# Side-chain substitutions in a nanobody designed against a cAMP-binding domain

The target was the cAMP-binding domain of CRP or a regulatory subunit of cAMP-dependent protein kinases, from the Bacteroidota/Chlorobiota group.

Target sequence: MKKSQEIFSPETIDLKSFEIFNGLTSEELEKLNQNLVCKSFKRSSVIYNEGSRINGAYIVVSGILKIYKTGFDGKEQIIRFAKEGDLIGFRSIVSQELACTTAEVIQDAILCYFPGDLMTDFIKKNPEFAMALMRLTCRELGESNKYLTDIAQKTVRERLAEVLLLLMDTFDLDENNTLQITLTREELANMVGTATESVIRLLSEFKADNLIELNGRKIRLLNIPKLIKIGNVYV

Starting nanobody, numbered sequentially along the chain: QLQLVESGGGLVQAGGSLRLSCTASGSTYSMGWFRQGPGKEREFVAYITLKSGNTYYADSVKGRFTISRDNAKNTLYLQMNSLKSEDTAVYYCAARRGRSSLSTVWGKGTRVTVSS

Predicted starting complex, target first:
């Protein structure tokens, strides 16, 4: 039987190093350690689905997840990524609503399950923790507002350049400047917020403009400074 | 939340050297340096990726500037050698935000003046 998922002790993971827990007392940290369940998840694992009841949040110890909604004609729209140090799924616990997004692993991850009743207890009894969650929520709202503005005002071409740079930031390039993650054209389109056919055409245009090379699904970045300018990342 | 604080700017003679630093208050994705000269638009200078440390430079600074980082100190550096008057600018540190792929966090900038 192959190892495909491991349960990790919270004691092997330095939970004190996570900013969200800075305000917890020693007693609260101990209680958290006693109640967390930490597991490994492979790429493509779905942690929770949009529309599902979730009874706890997740702490990202390592790895990368995409957070997305399913919208028009079943088309997915990636809202954000989650990485080490991030807390996900807490909105549903605080609001007592079903999950409004799907969380899916895109780079093998270790996640710790934070039971919702414990989180609610900490919110009620610890103003510093409650304020930390409120600050996090306000930051995510601000980022969502910026994303909404970008979708409404940036061209698909600008957004594709920005997505390629995000993939570079998240997964790095190899020694030949090729993106180390290989996404489908549909996944790229879901990040950009456009039809798959549009992304295919724009990638061909970037190739013709000597911004990238294409080898199947692999993308080599040839002119990163020009991609930065096209992506309008200064704004 | 994430804050970037640049330091190391100043007045330097043409041909001289200067080292800029940028300290991040928390975890970052990839980081870079940008600059804005008098009456000019902000322009890319150098970029370094998160894990592999791959570096990229604007053509105008290749061979003269070196970007590096110290992950233990959450600090980004820009070694600027063979400085020219055209390098006079406010230099800005930039990083991607941890939760948003579409946002860049900027420092307040540090002024570099290269005199003839």
């Amino acid at each position: 039987m192959k190892k495909s998922q491991e349960i990790f002790s919270p004691e092997t993971i330095d939970l004190k190093s996570f900013e969200i827990f800075n305000g917890l007392t020693s007693e609260e940290l101990e209680k958290l350690n006693q109640n967390l369940v930490c597991k490994s998840f492979k790429r493509s694992s779905v942690i929770y689905n949009e529309g599902s009841r979730i009874n706890g949040a997740y702490i990202v110890v390592s790895g990368i997840l995409k957070i997305y909604k399913t919208g028009f004609d079943g088309k997915e729209q990636i809202i954000r990524f989650a990485k080490e140090g991030d807390l996900i799924g807490f909105r549903s616990i605080v609001s007592q609503e079903l999950a409004c997004t799907t969380a899916e692993v895109i780079q093998d991850a270790i996640l710790c399950y934070f039971p919702g009743d414990l989180m609610t207890d900490f919110i009620k009894k610890n103003p510093e923790f409650a304020m930390a969650l409120m600050r996090l929520t306000c930051r995510e709202l601000g980022e969502s507002n910026k994303y909404l503005t970008d979708i409404a005002q940036k061209t698909v071409r600008e957004r594709l350049a920005e997505v390629l740079l995000l993939l570079m930031d998240t997964f790095d390039l190899d020694e030949n400047n090729t993106l180390q993650i290989t996404l489908t054209r549909e996944e790229l389109a879901n990040m950009v917020g456009t039809a798959t056919e549009s992304v295919i055409r724009l990638l061909s245009e970037f190739k013709a403009d000597n911004l990238i090379e294409l080898n199947g699904r692999k993308i080599r970045l040839l002119n990163i400074p020009k991609l930065i300018k096209i992506g309008n990342v200064y704004v | 939340q994430l804050q970037l604080v640049e330091s190391g700017g100043g007045l330097v003679q043409a041909g001289g050297s200067l080292r800029l630093s940028c300290t991040a208050s928390g975890s970052t994705y990839s980081m870079g340096w940008f600059r804005q000269g008098p009456g000019k638009e902000r322009e890319f200078v150098a970029y370094i990726t998160l894990k592999s440390g791959n570096t990229y430079y604007a053509d105008s600074v290749k061979g003269r500037f070196t970007i590096s980082r110290d992950n233990a100190k959450n600090t980004l550096y820009l070694q600027m050698n063979s400085l020219k008057s055209e390098d006079t600018a406010v230099y800005y540190c930039a990083a991607r935000r941890g939760r948003s792929s579409l946002s860049t966090v900027w420092g307040k900038g540090t002024r570099v003046t290269v005199s003839s």

All structures and outcomes described here were computed, and none was verified experimentally.

## 1. S30A

S30A, in the binder's CDR1, was inferior by the score, so the starting nanobody remained the working design. The serine had rested against target D169 and hydrogen-bonded to it. The alanine variant could not be placed reliably on the target, leaving loss of the hydroxyl as a plausible cause in this background.

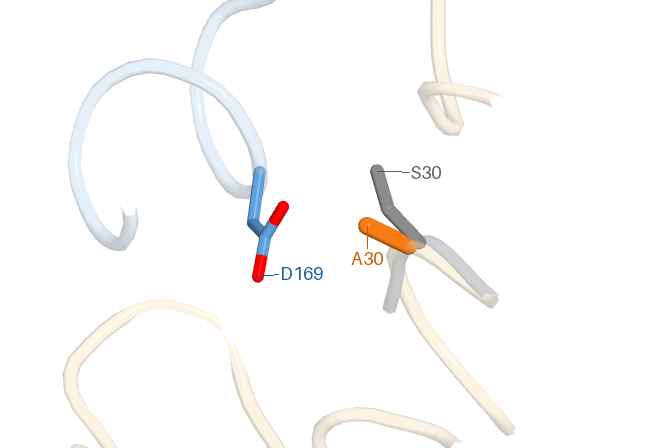
S30A near target D169, with the variant laid onto the earlier design's pose (old side chain gray, new side chain orange, target residues blue). Throughout, dashed lines are the polar contacts of just the one model drawn; a bond that most other predictions lack is treated as absent in the text.

## 2. L50N

L50N, in CDR2, was predicted to be tolerated but was not retained. The leucine had formed a backbone hydrogen bond to target D172, whereas asparagine only grazed target D169. That bond therefore appeared dispensable.

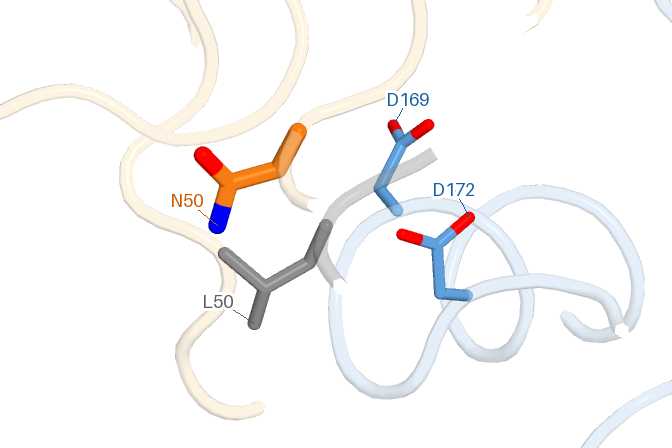
L50N beside target D169 and D172.

## 3. S52K, S101L and T104M

Combining S52K in CDR2 with S101L and T104M in CDR3 was predicted to be damaging, and the set was discarded. Previously, the S52 backbone had hydrogen-bonded to target D172, S101 had brushed target L166, and T104 had bonded to the backbone of target V233. Larger side chains may have fitted poorly, but the variant's position was uncertain and no single substitution could be blamed.

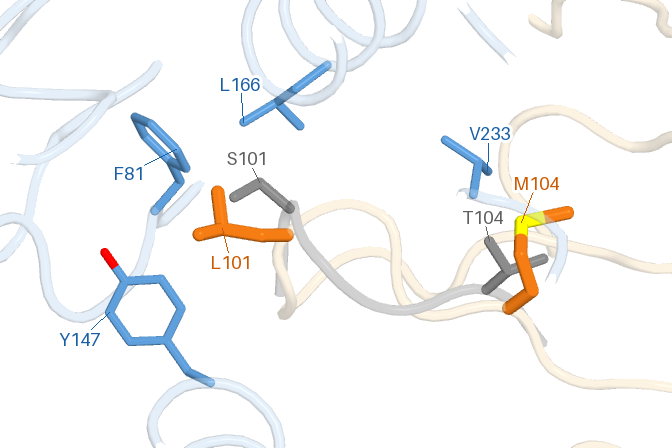
S101L and T104M with target F81, Y147, L166 and V233.

## 4. S100Y

S100Y, in CDR3, was about neutral by the score and was not kept. Serine had scarcely reached target E143, while tyrosine lay against target F81, A82, K83 and T170 and hydrogen-bonded to the K83 backbone. However, binder Y29 and R99 lost their packing against target K83 and D86, respectively, which may have cancelled the gain.

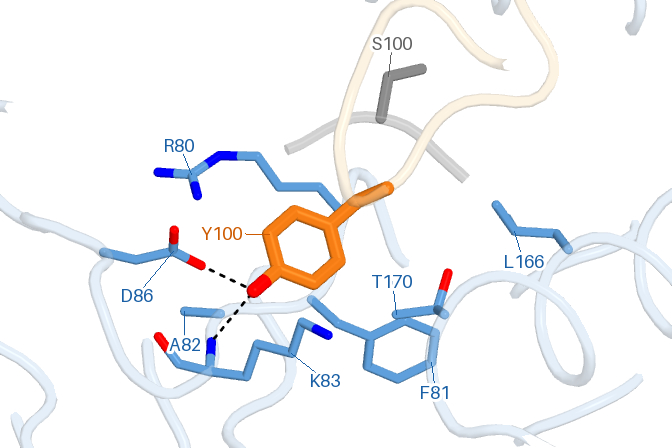
S100Y among target R80, F81, A82, K83, D86 and T170.

## 5. L102F

L102F, in CDR3, was predicted to stabilize the complex and entered the working design. Phenylalanine preserved the leucine's contact with target E162 and also reached L166, one helical turn away. The broader ring probably covered more of the nonpolar surface on this target helix.

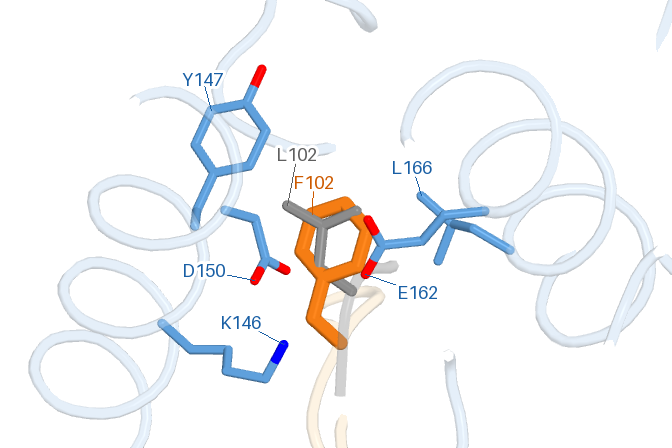
L102F with target K146, Y147, D150, E162 and L166.

## 6. R97T

R97T, near the start of CDR3, was superior by the score and was carried forward. The arginine had pressed against target R139, bringing positive charges together, whereas the short, neutral threonine only skimmed target E143. Relief of repulsion was the likely benefit. Elsewhere, binder Y56 gained contact with target L173, and binder T49 lost its packing against target M168.

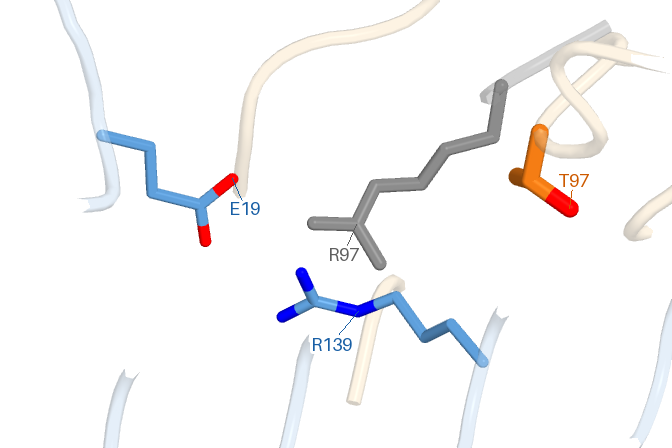
R97T with target E19 and R139.

## 7. F102V

F102V was predicted to destabilize the complex severely and was rejected. In the working design, the ring had by now settled against target L165, L166, D169, V233 and Y234. Valine retained only V233, suggesting that it was too short to span this largely hydrophobic patch. Binder R99 also came close to the like charge of target R139, possibly adding to the penalty.

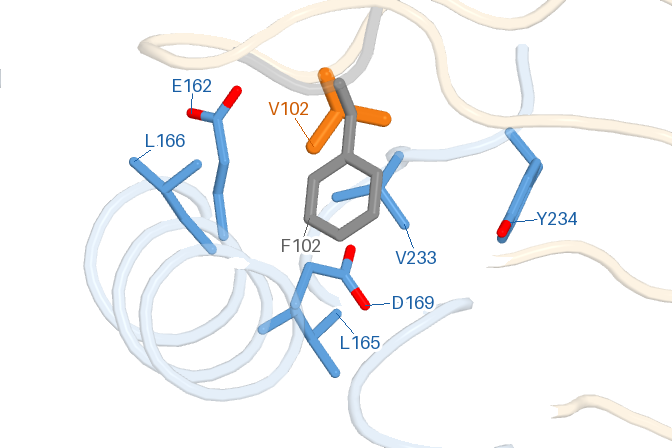
F102V with target E162, L165, L166, D169, V233 and Y234.

## 8. S30A, T97R and G98S

The variant carrying S30A, T97R and G98S was inferior by the score and was set aside. A30 touched target D169 without the serine's hydrogen bond, and arginine returned to the fringe of target R139. S98 hydrogen-bonded to target E143, which glycine had hardly contacted, but binder R99 lost its backbone bond to that residue. Binder F102 also lost contact with target L165. The result agreed with trials 1 and 6 but did not isolate G98S.

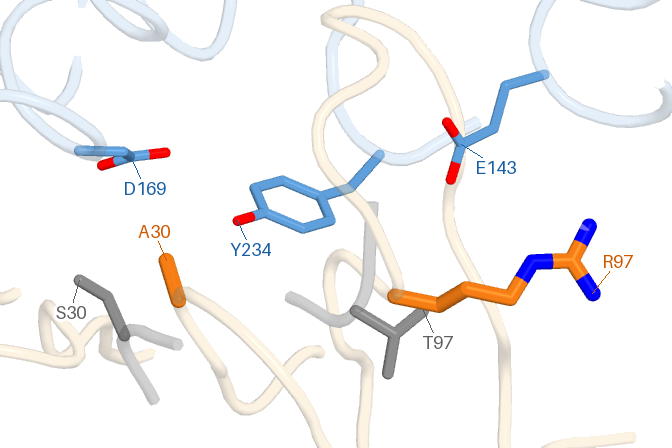
S30A and T97R with target E143, D169 and Y234.

## 9. F102N

F102N was predicted to be damaging, so phenylalanine stayed. Asparagine exchanged the ring's hydrophobic contacts for hydrogen bonds to target D150 and E162. Binder T49 regained target M168, while binder S100 lost a backbone bond to target E143. The new polar contacts may have partly compensated for the missing ring, since the penalty was milder than with valine.

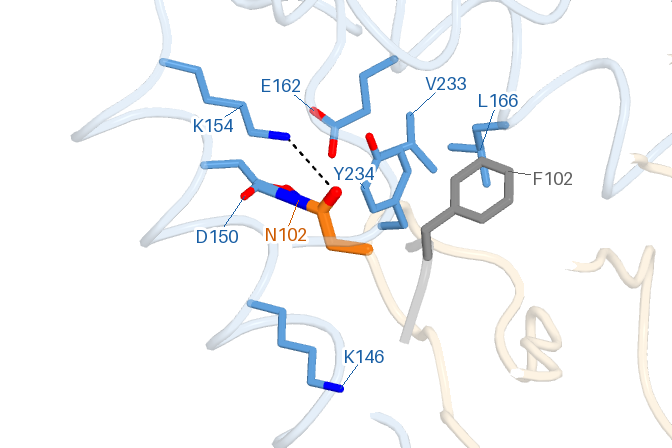
F102N with target K146, D150, K154, E162, L166, V233 and Y234.

## 10. S30A, L50S and S101T

Together, S30A, L50S and S101T were predicted to be advantageous, and all three joined the working design. A30 lay against target D169 and bonded to it through the backbone. Where L50 had lacked a consistent partner, S50 hydrogen-bonded to D169 through both backbone and side chain. T101 replaced the serine's glancing contacts with packing against target E143 and K146 and a backbone bond to E143. Meanwhile, binder Y47 lost its bond to D169, and binder R99 its packing against target D86.

S50 may have supplied the hydroxyl removed from position 30, which would explain why alanine was now acceptable, although the individual contributions were not separated.

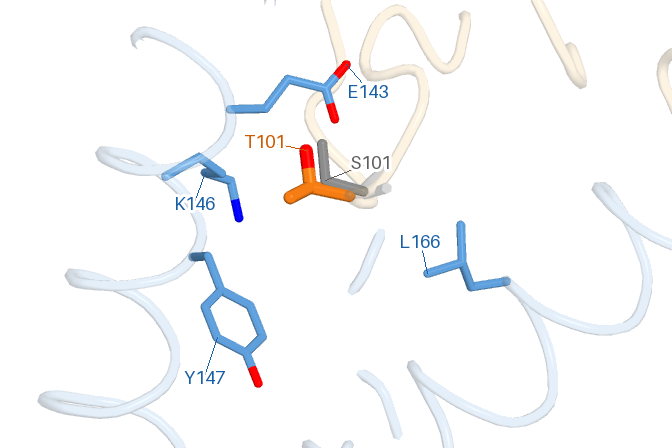
S101T with target E143, K146, Y147 and L166.

## 11. G98D

G98D, in CDR3, was far inferior by the score and was dropped. Where glycine had made only faint contact, aspartate placed a negative charge against target E143, and binder S100 and T101 both lost their backbone bonds to that glutamate. Repulsion, perhaps compounded by the loss of glycine's flexibility, probably disturbed the loop.

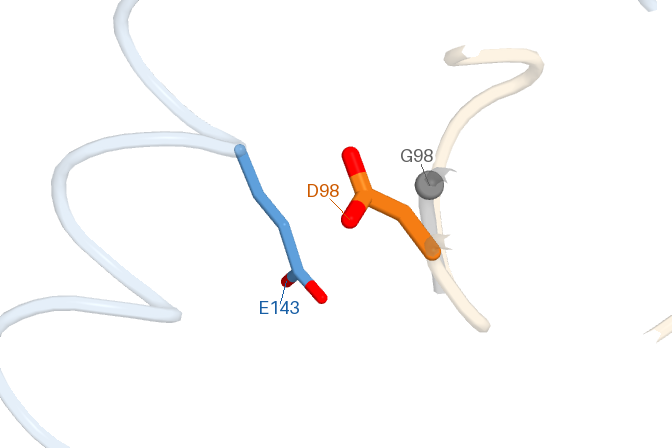
G98D beside target E143.

## 12. S50H, K51Y and F102E

S50H, K51Y and F102E were jointly predicted to destabilize the complex greatly, and none was adopted. They replaced the serine bonded to target D169, the lysine lying against target D172 and the ring covering the hydrophobic patch. No dependable binding arrangement emerged. A glutamate near target E162 and its nonpolar neighbours seemed a poor match, but either CDR2 substitution could also have contributed.

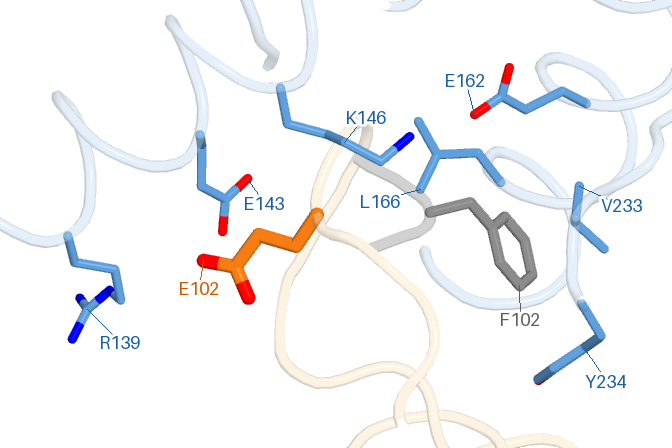
F102E, with the variant laid onto the earlier design's pose, near target R139, E143, K146, E162, L166, V233 and Y234.

## 13. Y47E, R96V and G98R

The combination of Y47E, R96V and G98R was predicted to be highly damaging and left the working design unchanged. Y47, just before CDR2, had covered target M168, I228 and Y234, while R96 in CDR3 had formed a salt bridge with target D169. Glutamate offered no aromatic surface, valine could not pair with a charge, and arginine added bulk where glycine had sat near target E143. Any of these might have mattered, but the modelled complex was too uncertain to distinguish them.

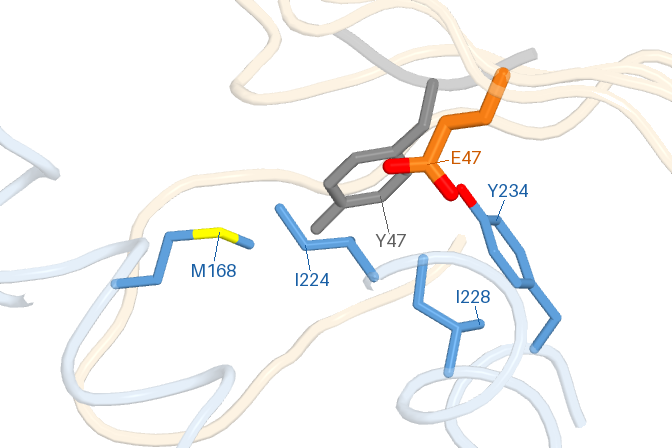
Y47E with target M168, I224, I228 and Y234.

## 14. Y29A, Y56F and F102L

Y29A, Y56F and F102L were predicted to be tolerated as a group but were not retained. Position 29, in CDR1, stayed marginally in touch with target D169. F56, just beyond CDR2, kept target I224 and traded M168 for L173 and N177. L102 preserved the ring's contacts except target Y234.

Binder Y47, K51 and N54 gained interactions with target D169, D172 and L173, respectively, while binder A30 lost D169 and binder F34 lost I228. These shifts may have offset the disadvantage of leucine seen in trial 5.

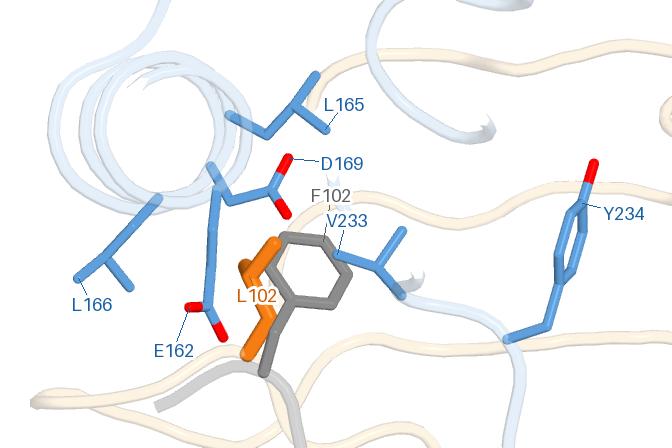
F102L with target E162, L165, L166, D169, V233 and Y234.

## The final design and the target's preferences

The best design came from trial 10 and carried S30A, L50S, R97T, S101T and L102F. It was far superior to the starting nanobody by the score, and its interface was predicted with moderate confidence.

Final sequence: QLQLVESGGGLVQAGGSLRLSCTASGSTYAMGWFRQGPGKEREFVAYITSKSGNTYYADSVKGRFTISRDNAKNTLYLQMNSLKSEDTAVYYCAARTGRSTFSTVWGKGTRVTVSS

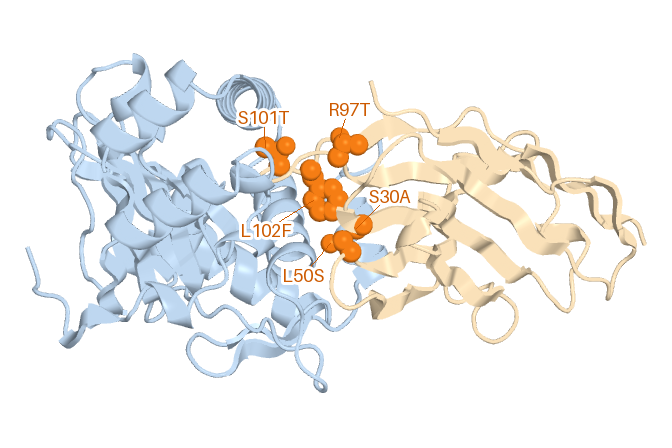
The whole final complex, with the target pale blue, the binder pale orange and side chains differing from the start as orange spheres.

The predictions favored a large hydrophobic side chain at binder position 102, facing target E162, L165, L166, V233 and Y234. Phenylalanine did best in single substitutions, leucine was workable, and valine and asparagine were poor replacements. Binder aromatics F34, F44, Y47, Y56 and W106 covered the surface formed by target M168, I224, P225, I228, Y234 and V235, although none was varied alone.

Around target D169, the predictions favored hydrogen-bond donors and a positive charge, supplied by binder S50, the A30 backbone and R96. Binder K51 and S52 met the nearby target D172. Target E143 was held by the backbone of binder residues 99 to 101, with glycine at 98 and threonine at 101.

The features to avoid were a positive charge at binder position 97, beside target R139, a negative charge at 98, beside target E143, and probably acidic side chains at 47 and 102. Added contacts alone were not enough, as tyrosine at 100 displaced others and brought no predicted gain.